The target is the bacterial protein NIF3 1.

Target sequence: MYKLNFFVPLEDKESVKEALFSIGVGRYEKYESCSFETLGAGQFKPIKDANPYIGKVNKLEKVQEYKVEMICSDELIKEAIKVLKESHPYEEVAYEVFKMEEF

Starting nanobody (VHH) sequence: QVQLQESGGGLVQAGGSLRLSCAASGSTAGIFQWGWYRQAPGKQRELVAVIIKDMIFYADSVKGRFTISRDNAKNTVYLQMDSLRPEDTAVYYCNAVEKGILLIRYWGQGTQVTVSS

The predicted pose of the binder on its target:
Amino acid sequence: MYKLNFFVPLEDKESVKEALFSIGVGRYEKYESCSFETLGAGQFKPIKDANPYIGKVNKLEKVQEYKVEMICSDELIKEAIKVLKESHPYEEVAYEVFKMEEF
Amino acid sequence: QVQLQESGGGLVQAGGSLRLSCAASGSTAGIFQWGWYRQAPGKQRELVAVIIKDMIFYADSVKGRFTISRDNAKNTVYLQMDSLRPEDTAVYYCNAVEKGILLIRYWGQGTQVTVSS
């Protein structure tokens, strides 16, 4: 069992979540469409070799975004990452995958 | 830059239909997502429908009643709205997103849809 976390703009949160749910991410026991989300402030500064469509290299950007957390089965995690990248508006998607211990 | 212009809004009776159009101009080759969002007074802007590549998503509240479509040759996105309800009353915004390292999102100015009972 994996924990998949990703960061997504406010406007894209629901479509990215639905893309992942549609392949079975967020299923556990008798529940489906399981997620937790936290509204926060993300920031980043593009450096050299970035492709700046907005702003300039070395300009700090601050954006409102959600951190979304989902449980994902071992057999789905690779497809989940593919679907996340395909549905997400950023070319470089911020995401994390953690192996969950069972006790 | 991309500019978006909505049209087709208006007043309609409950149960009626409207078709919204969104004409895009400018450099549209980089757009990966087209969509419609709406905002009622005092509420947050919410997703109505989006096209991402060959994937289409609808808000639960409009599934089965609304249909999003795109005409690539005309650079136009449509929202066919059937079986309209008073709760569909809102300003409807066209949206386009360029996929990239930095997010580029374009909005139209909006078109009013009012559904009377």

All structures here are computed, and each reported effect rests on a prediction of the interface, not on a measurement.

## Mutant 1: I101->N

The binder's I101 (numbering is sequential along each chain) sits in CDR3, against the target's A50 and N51. With asparagine there, the prediction is essentially unchanged, so the starting design remains the template, the best design so far. N101 only grazes the target's Y90, E91 and E92, which suggests that the original contacts contribute little.

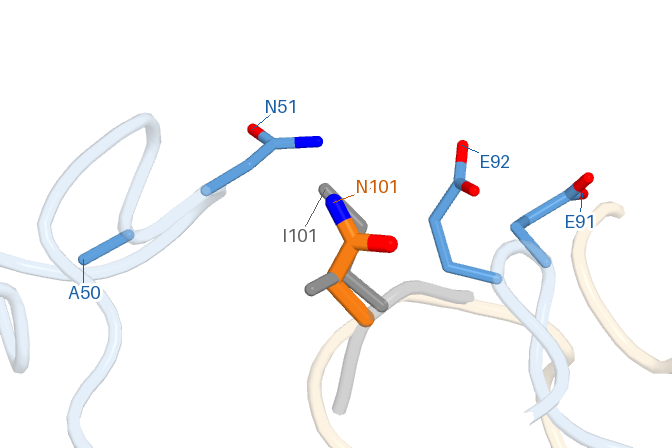
I101->N near the target's A50, N51, E91 and E92, with the old side chain in gray, the new one in orange and target residues in blue. The close-ups each come from a single predicted structure, whose polar contacts are dashed; the text counts only contacts that most of the models share.

## Mutant 2: G100->R

G100 in CDR3 forms backbone-to-backbone hydrogen bonds with the target's P89 and E91. The arginine mutant comes out behind in the prediction. It cannot be placed reliably on the target, perhaps because such a close backbone approach leaves little room for a side chain.

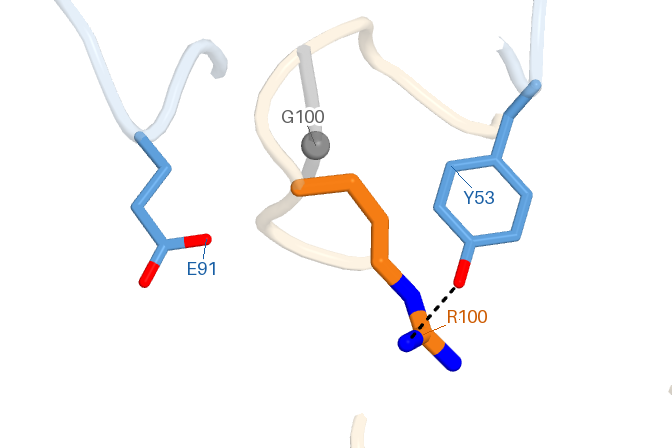
G100->R with the target's Y53 and E91.

## Mutant 3: K53->R and R105->K

K53 in CDR2 brushes the target's E86, while R105 in CDR3 lies against E11 and forms salt bridges with E11 and D12. This mutant is expected to be a much weaker binder, and no dependable binding arrangement emerges. Both edits preserve charge, so side-chain shape probably matters at one or both positions.

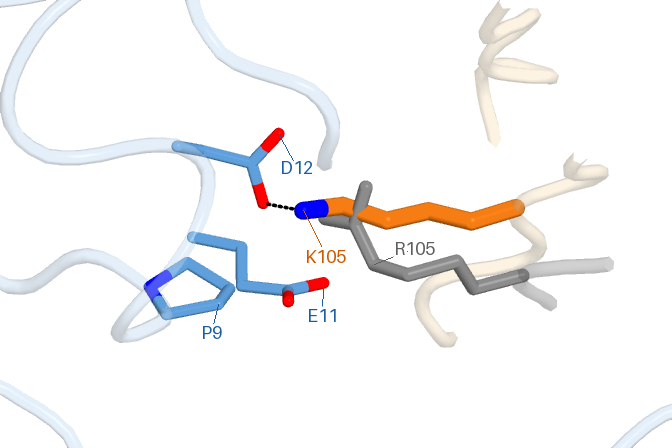
R105->K with the target's P9, E11 and D12.

## Mutant 4: F57->L

F57 in CDR2 rests on S15, E18 and A19 of a target helix. With leucine, the modelled interaction gets stronger, and this mutant becomes the template.

L57 keeps the contacts with E18 and A19. The binder's L47, I52 and M55 now reach the target's E14, S87 and E86, respectively, although its Y37 stops packing against E11. The smaller side chain may let neighboring residues settle closer to the target's helices.

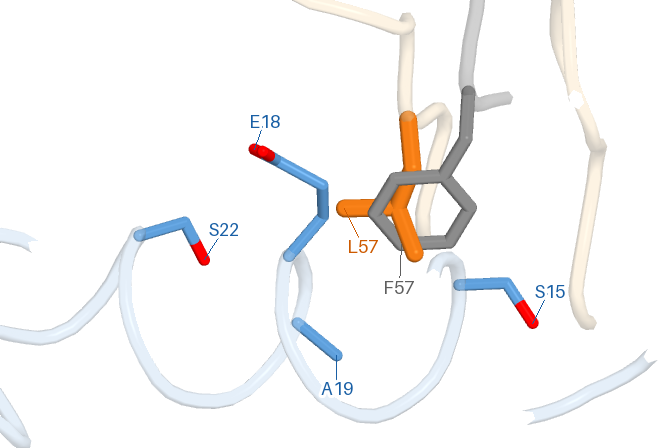
F57->L beside the target's S15, E18, A19 and S22.

## Mutant 5: L102->P

In the new template, L102 of CDR3 contacts the target's F44. Proline puts the design behind in the prediction. P102 meets the target's I54 instead, and the binder's F32 loses its packing against S87 and H88. Proline restricts the backbone, so it may shift the loop at a cost to contacts elsewhere.

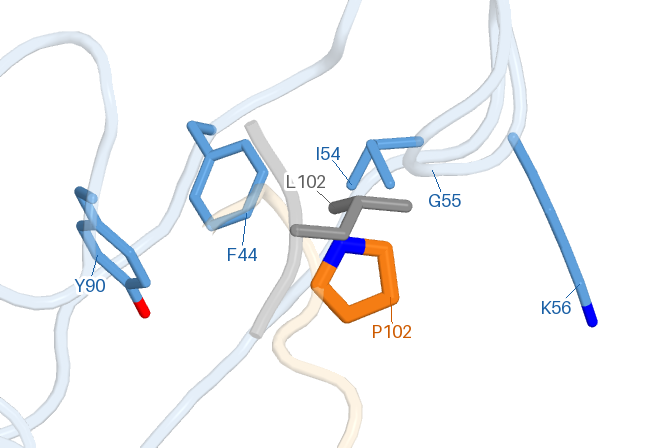
L102->P with the target's F44, I54 and Y90.

## Mutant 6: I101->Y and R105->H

The binder's I101 now only skims the target's Y90 and E91, while R105 rests on E11 and pairs with the charge of D12. The modelled interaction gets much weaker with these edits, and the binder's placement is uncertain. Histidine is shorter than arginine and mostly neutral, so a lost salt bridge is plausible, but the bulky tyrosine could also be responsible.

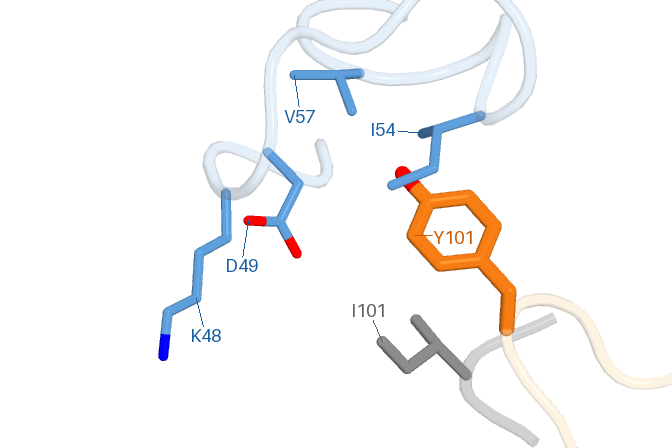
I101->Y, with the mutant laid onto the template's pose, near the target's K48, D49, I54 and V57.

## Mutant 7: L102->P and L103->P

In CDR3, L102 touches the target's F44, and L103 lies against P9, P89 and Y90. The double proline comes out far ahead in the prediction, and both edits enter the template.

P102 contacts I54, while P103 keeps P89 and Y90 but leaves P9. The binder's I101 gains the target's F44 and Y53, and its Y37 loses a hydrogen bond to the E11 backbone. Only L103->P separates this design from mutant 5, so that edit makes the difference when P102 is present. Adjacent prolines may hold the loop in a shape that suits the site.

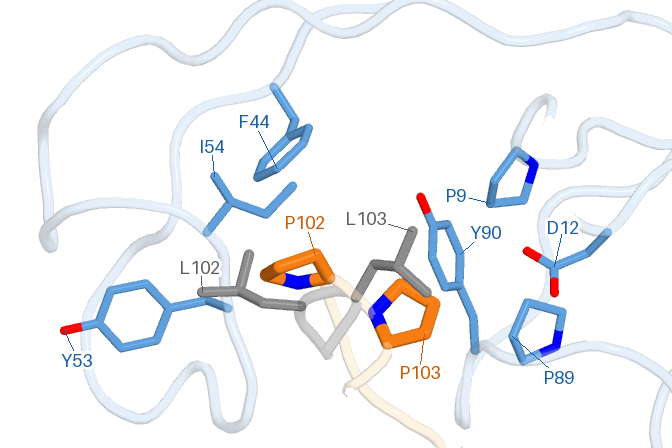
L102->P and L103->P among the target's P9, F44, Y53, I54, P89 and Y90.

## Mutant 8: Q33->K

Q33 in CDR1 makes only glancing contact with the target's S15 and S87. The lysine mutant is expected to be a stronger binder and takes over as the template. K33 forms a salt bridge with D12 and a hydrogen bond with S15, which the binder's V50 now touches too. The gain probably comes from bringing a positive charge to this acidic stretch of helix.

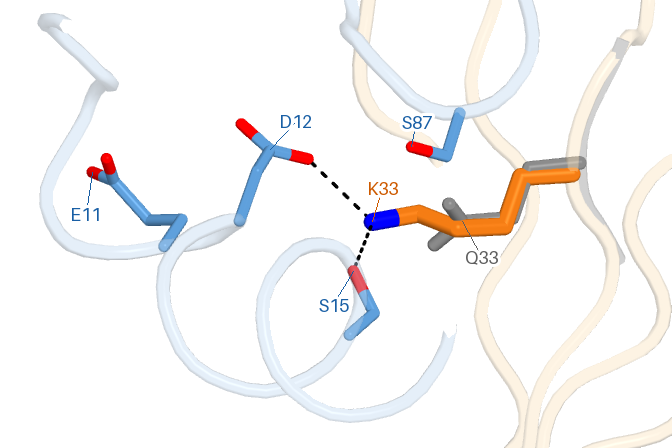
Q33->K with the target's E11, D12, S15 and S87.

## Mutant 9: K99->R and R105->T

K99 in CDR3 hydrogen-bonds to the target's backbone at K85 and H88 and lies along P89 and E91. The binder's R105 forms salt bridges with E11 and D12. Together, the edits leave the design far behind in the prediction.

R99 keeps the hydrogen bonds and also reaches the E86 backbone, but loses E91. T105 hydrogen-bonds to E11 and cannot form salt bridges. The missing charge is a likely cause, though neither edit is tested alone.

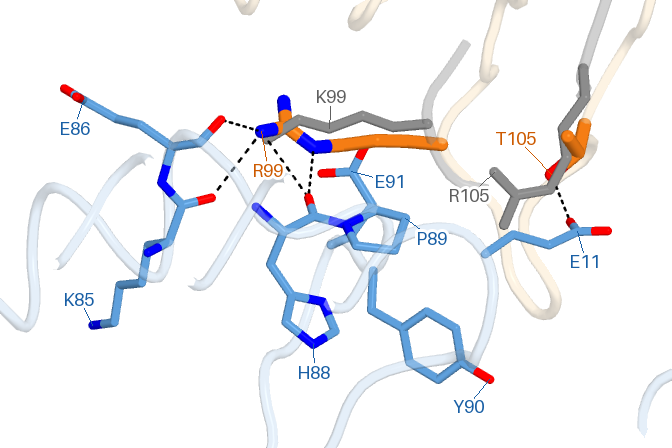
K99->R and R105->T with the target's E11, K85, E86, H88, P89 and E91.

## Mutant 10: F32->Y and K99->L

F32 in CDR1 covers the target's S87, H88 and P89, near where the binder's K99 bonds to the K85 and H88 backbone. A much weaker binder is expected from this pair.

Y32 retains the packing and adds a hydrogen bond to the S87 backbone. L99 still touches P89 and E91, but its side chain cannot donate hydrogen bonds. Lysine's amine suits the exposed carbonyls at a helix end, so its loss may explain the result, although the tyrosine could contribute.

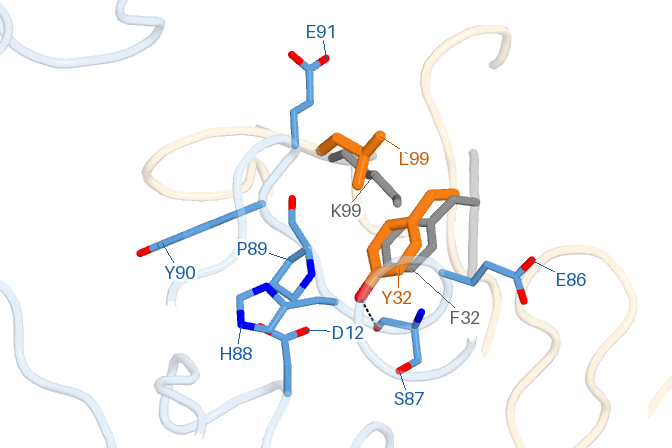
F32->Y and K99->L with the target's S87, H88, P89 and E91.

## Mutant 11: P103->F

The binder's P103 sits against the target's P89 and Y90. With phenylalanine, the modelled interaction becomes much weaker. F103 keeps both neighbors and adds P9, but the binder's G100 loses its backbone bond to P89, and I101 leaves Y90. The larger residue seems to gain contact at the expense of the loop's fit.

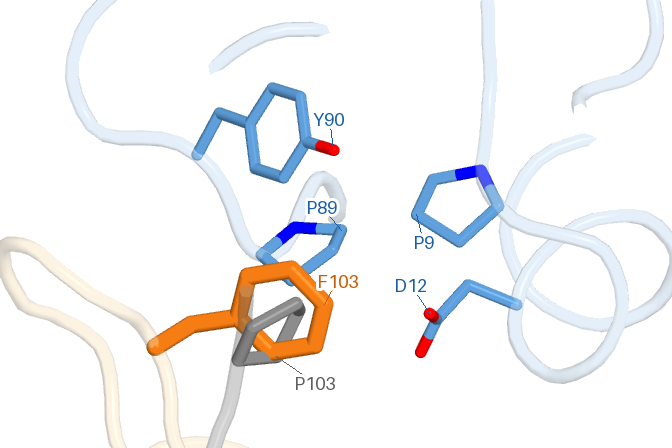
P103->F with the target's P9, D12, P89 and Y90.

## Mutant 12: L57->K and P103->Y

The binder's L57 rests on the target's E18 and A19, and its P103 on P89 and Y90. In the prediction, this mutant falls far behind. K57 hardly reaches E18 and S22 and forms no salt bridge, while Y103 touches P9, P89 and Y90. Poorer packing on the helix and the loss of proline's rigidity may both count.

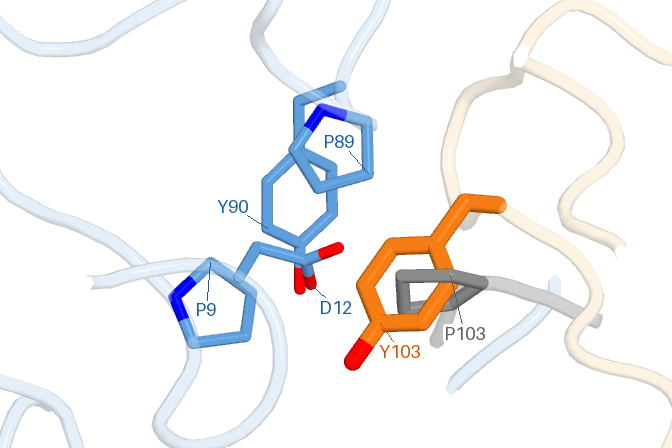
P103->Y with the target's P9, D12, P89 and Y90.

## Mutant 13: L57->V and I104->V

Both edits shorten a binder side chain: L57 contacts the target's E18 and A19, and I104 in CDR3 contacts Y53. The mutant comes out about level in the prediction, and the template stays. V57 keeps the same partners, while V104 has no consistent contact. A small aliphatic residue apparently suffices at 57, and the contact with Y53 seems dispensable.

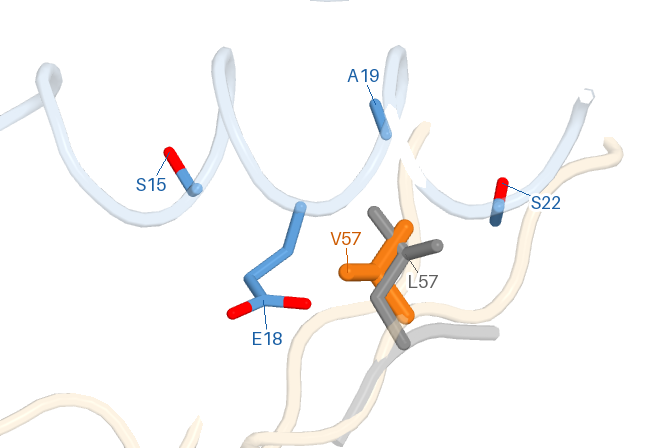
L57->V beside the target's S15, E18, A19 and S22.

## Mutant 14: L57->F and P102->L

These edits restore starting residues where the binder's L57 touches the target's E18 and A19 and its P102 touches I54. The modelled interaction weakens.

F57 keeps E18 and A19, and L102 reaches the target's F44 and E61, but the binder's L47 and V50 lose contact with the helix at E14 and S15. This fits the idea that a large ring at 57 holds its neighbors away, though the edit at 102 may share the cost.

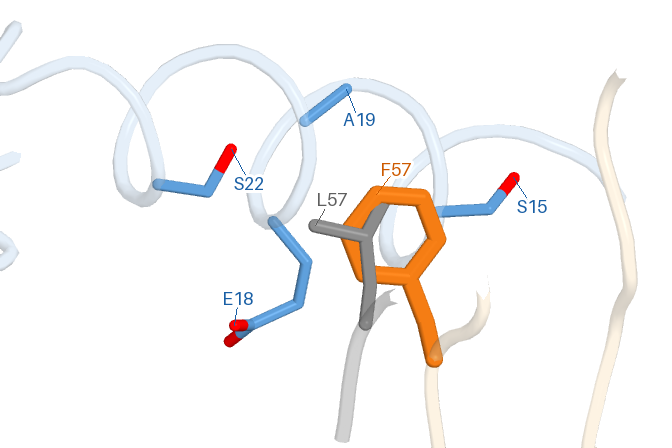
L57->F beside the target's S15, E18, A19 and S22.

## Mutant 15: G100->T and I101->F

The binder's G100 bonds through its backbone to the target's P89, and I101 leans on Y90. The mutant is expected to be a weaker binder. T100 loses that bond and merely brushes P89 and Y90, whereas F101 contacts F44 and Y90 and makes a backbone hydrogen bond with I54. Alongside mutant 2, this suggests a preference for glycine at 100, although these edits are not separated.

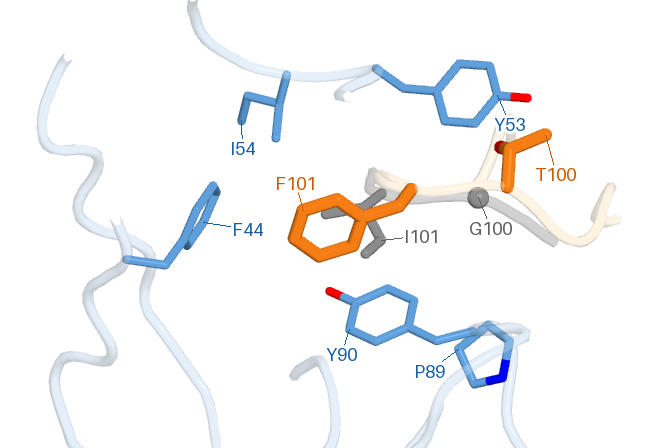
G100->T and I101->F with the target's F44, Y53, I54, P89 and Y90.

## Mutant 16: I52->V

I52 in CDR2 lies against the target's S87. Trimming it to valine sets the design behind in the prediction. V52 still touches S87, and the binder's K53 gains a salt bridge with E86. At the target's E14 and S15, the binder's M55 and L57 replace L47 and V50. That rearrangement may be less favorable, but the contacts give no clear explanation.

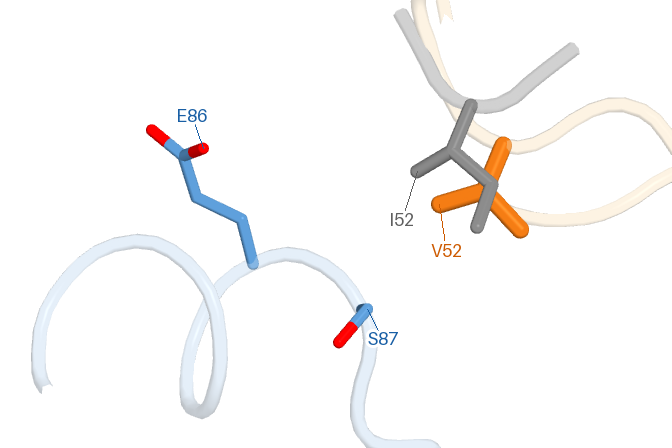
I52->V with the target's E86 and S87.

## Mutant 17: P103->R

This edit puts a long, charged side chain where the binder's P103 meets the target's P89 and Y90. The modelled interaction gets far weaker. Yet R103 touches P9, P89 and Y90 and forms salt bridges with E11 and D12, while the binder's V50 loses S15. Contacts alone explain this poorly. As with the other residues tried at 103, the likely drawback is the absence of proline's compact, constrained shape.

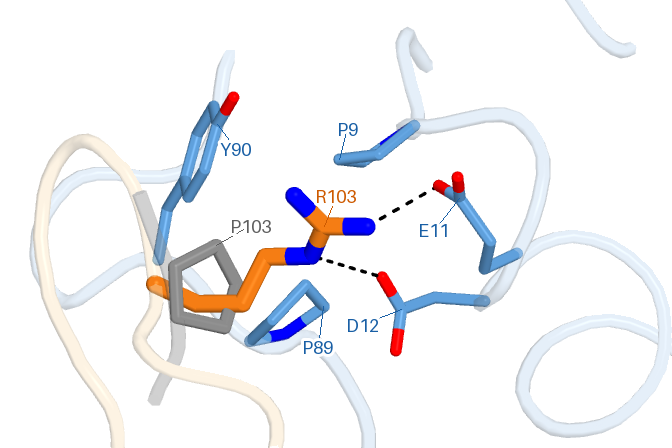
P103->R with the target's P9, E11, D12, P89 and Y90.

## Mutant 18: F32->T

The ring of the binder's F32 rests on the target's S87, H88 and P89. With threonine, the design is expected to bind more weakly. T32 makes no lasting contact, probably because it is too short. Gains elsewhere, including a salt bridge from the binder's K53 to the target's E86, apparently do not compensate.

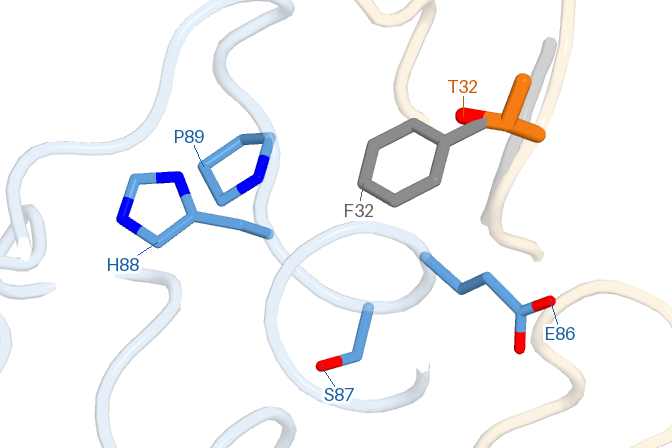
F32->T with the target's E86, S87, H88 and P89.

## What the predictions favor

The best design is mutant 8, which carries Q33->K, F57->L, L102->P and L103->P. It comes out far ahead of the start in the prediction, and its interface is modelled with confidence.

Final sequence: QVQLQESGGGLVQAGGSLRLSCAASGSTAGIFKWGWYRQAPGKQRELVAVIIKDMILYADSVKGRFTISRDNAKNTVYLQMDSLRPEDTAVYYCNAVEKGIPPIRYWGQGTQVTVSS

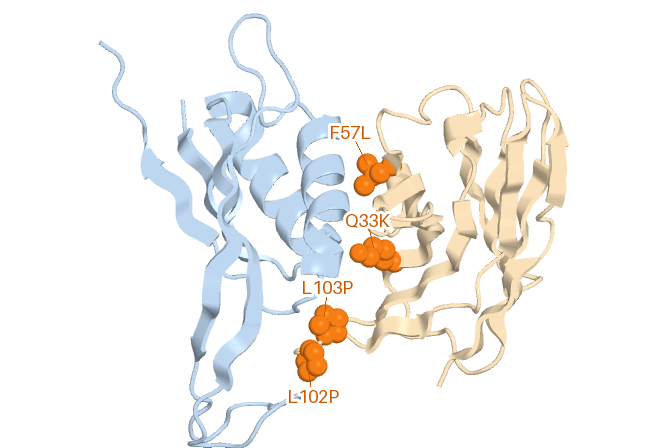
The final complex, with the target in pale blue, the binder in pale orange and side chains that differ from the start as orange spheres.

The predictions favor positive charge facing the target's E11 and D12, supplied by the binder's K33 and R105. Around the target's K85 to E91, they favor an aromatic ring at binder position 32, isoleucine at 52, lysine at 99 and glycine at 100, the last two bonding to the target's backbone. The case for K99 and R105 is less direct, since both are changed only alongside other residues.

Against the target's E18 and A19, a modest aliphatic side chain at binder position 57 does best. In CDR3, proline is strongly favored at 103, against the target's P89 and Y90, and proline at 102 comes out ahead only in its company. Positions 101 and 104 appear more tolerant.

The changes to avoid are large residues at 103, side chains at 100, shorter residues at 32 or 52, and probably any replacement of K99 or R105. Added contacts, even salt bridges, do not improve the predicted binding when they come at the price of P103.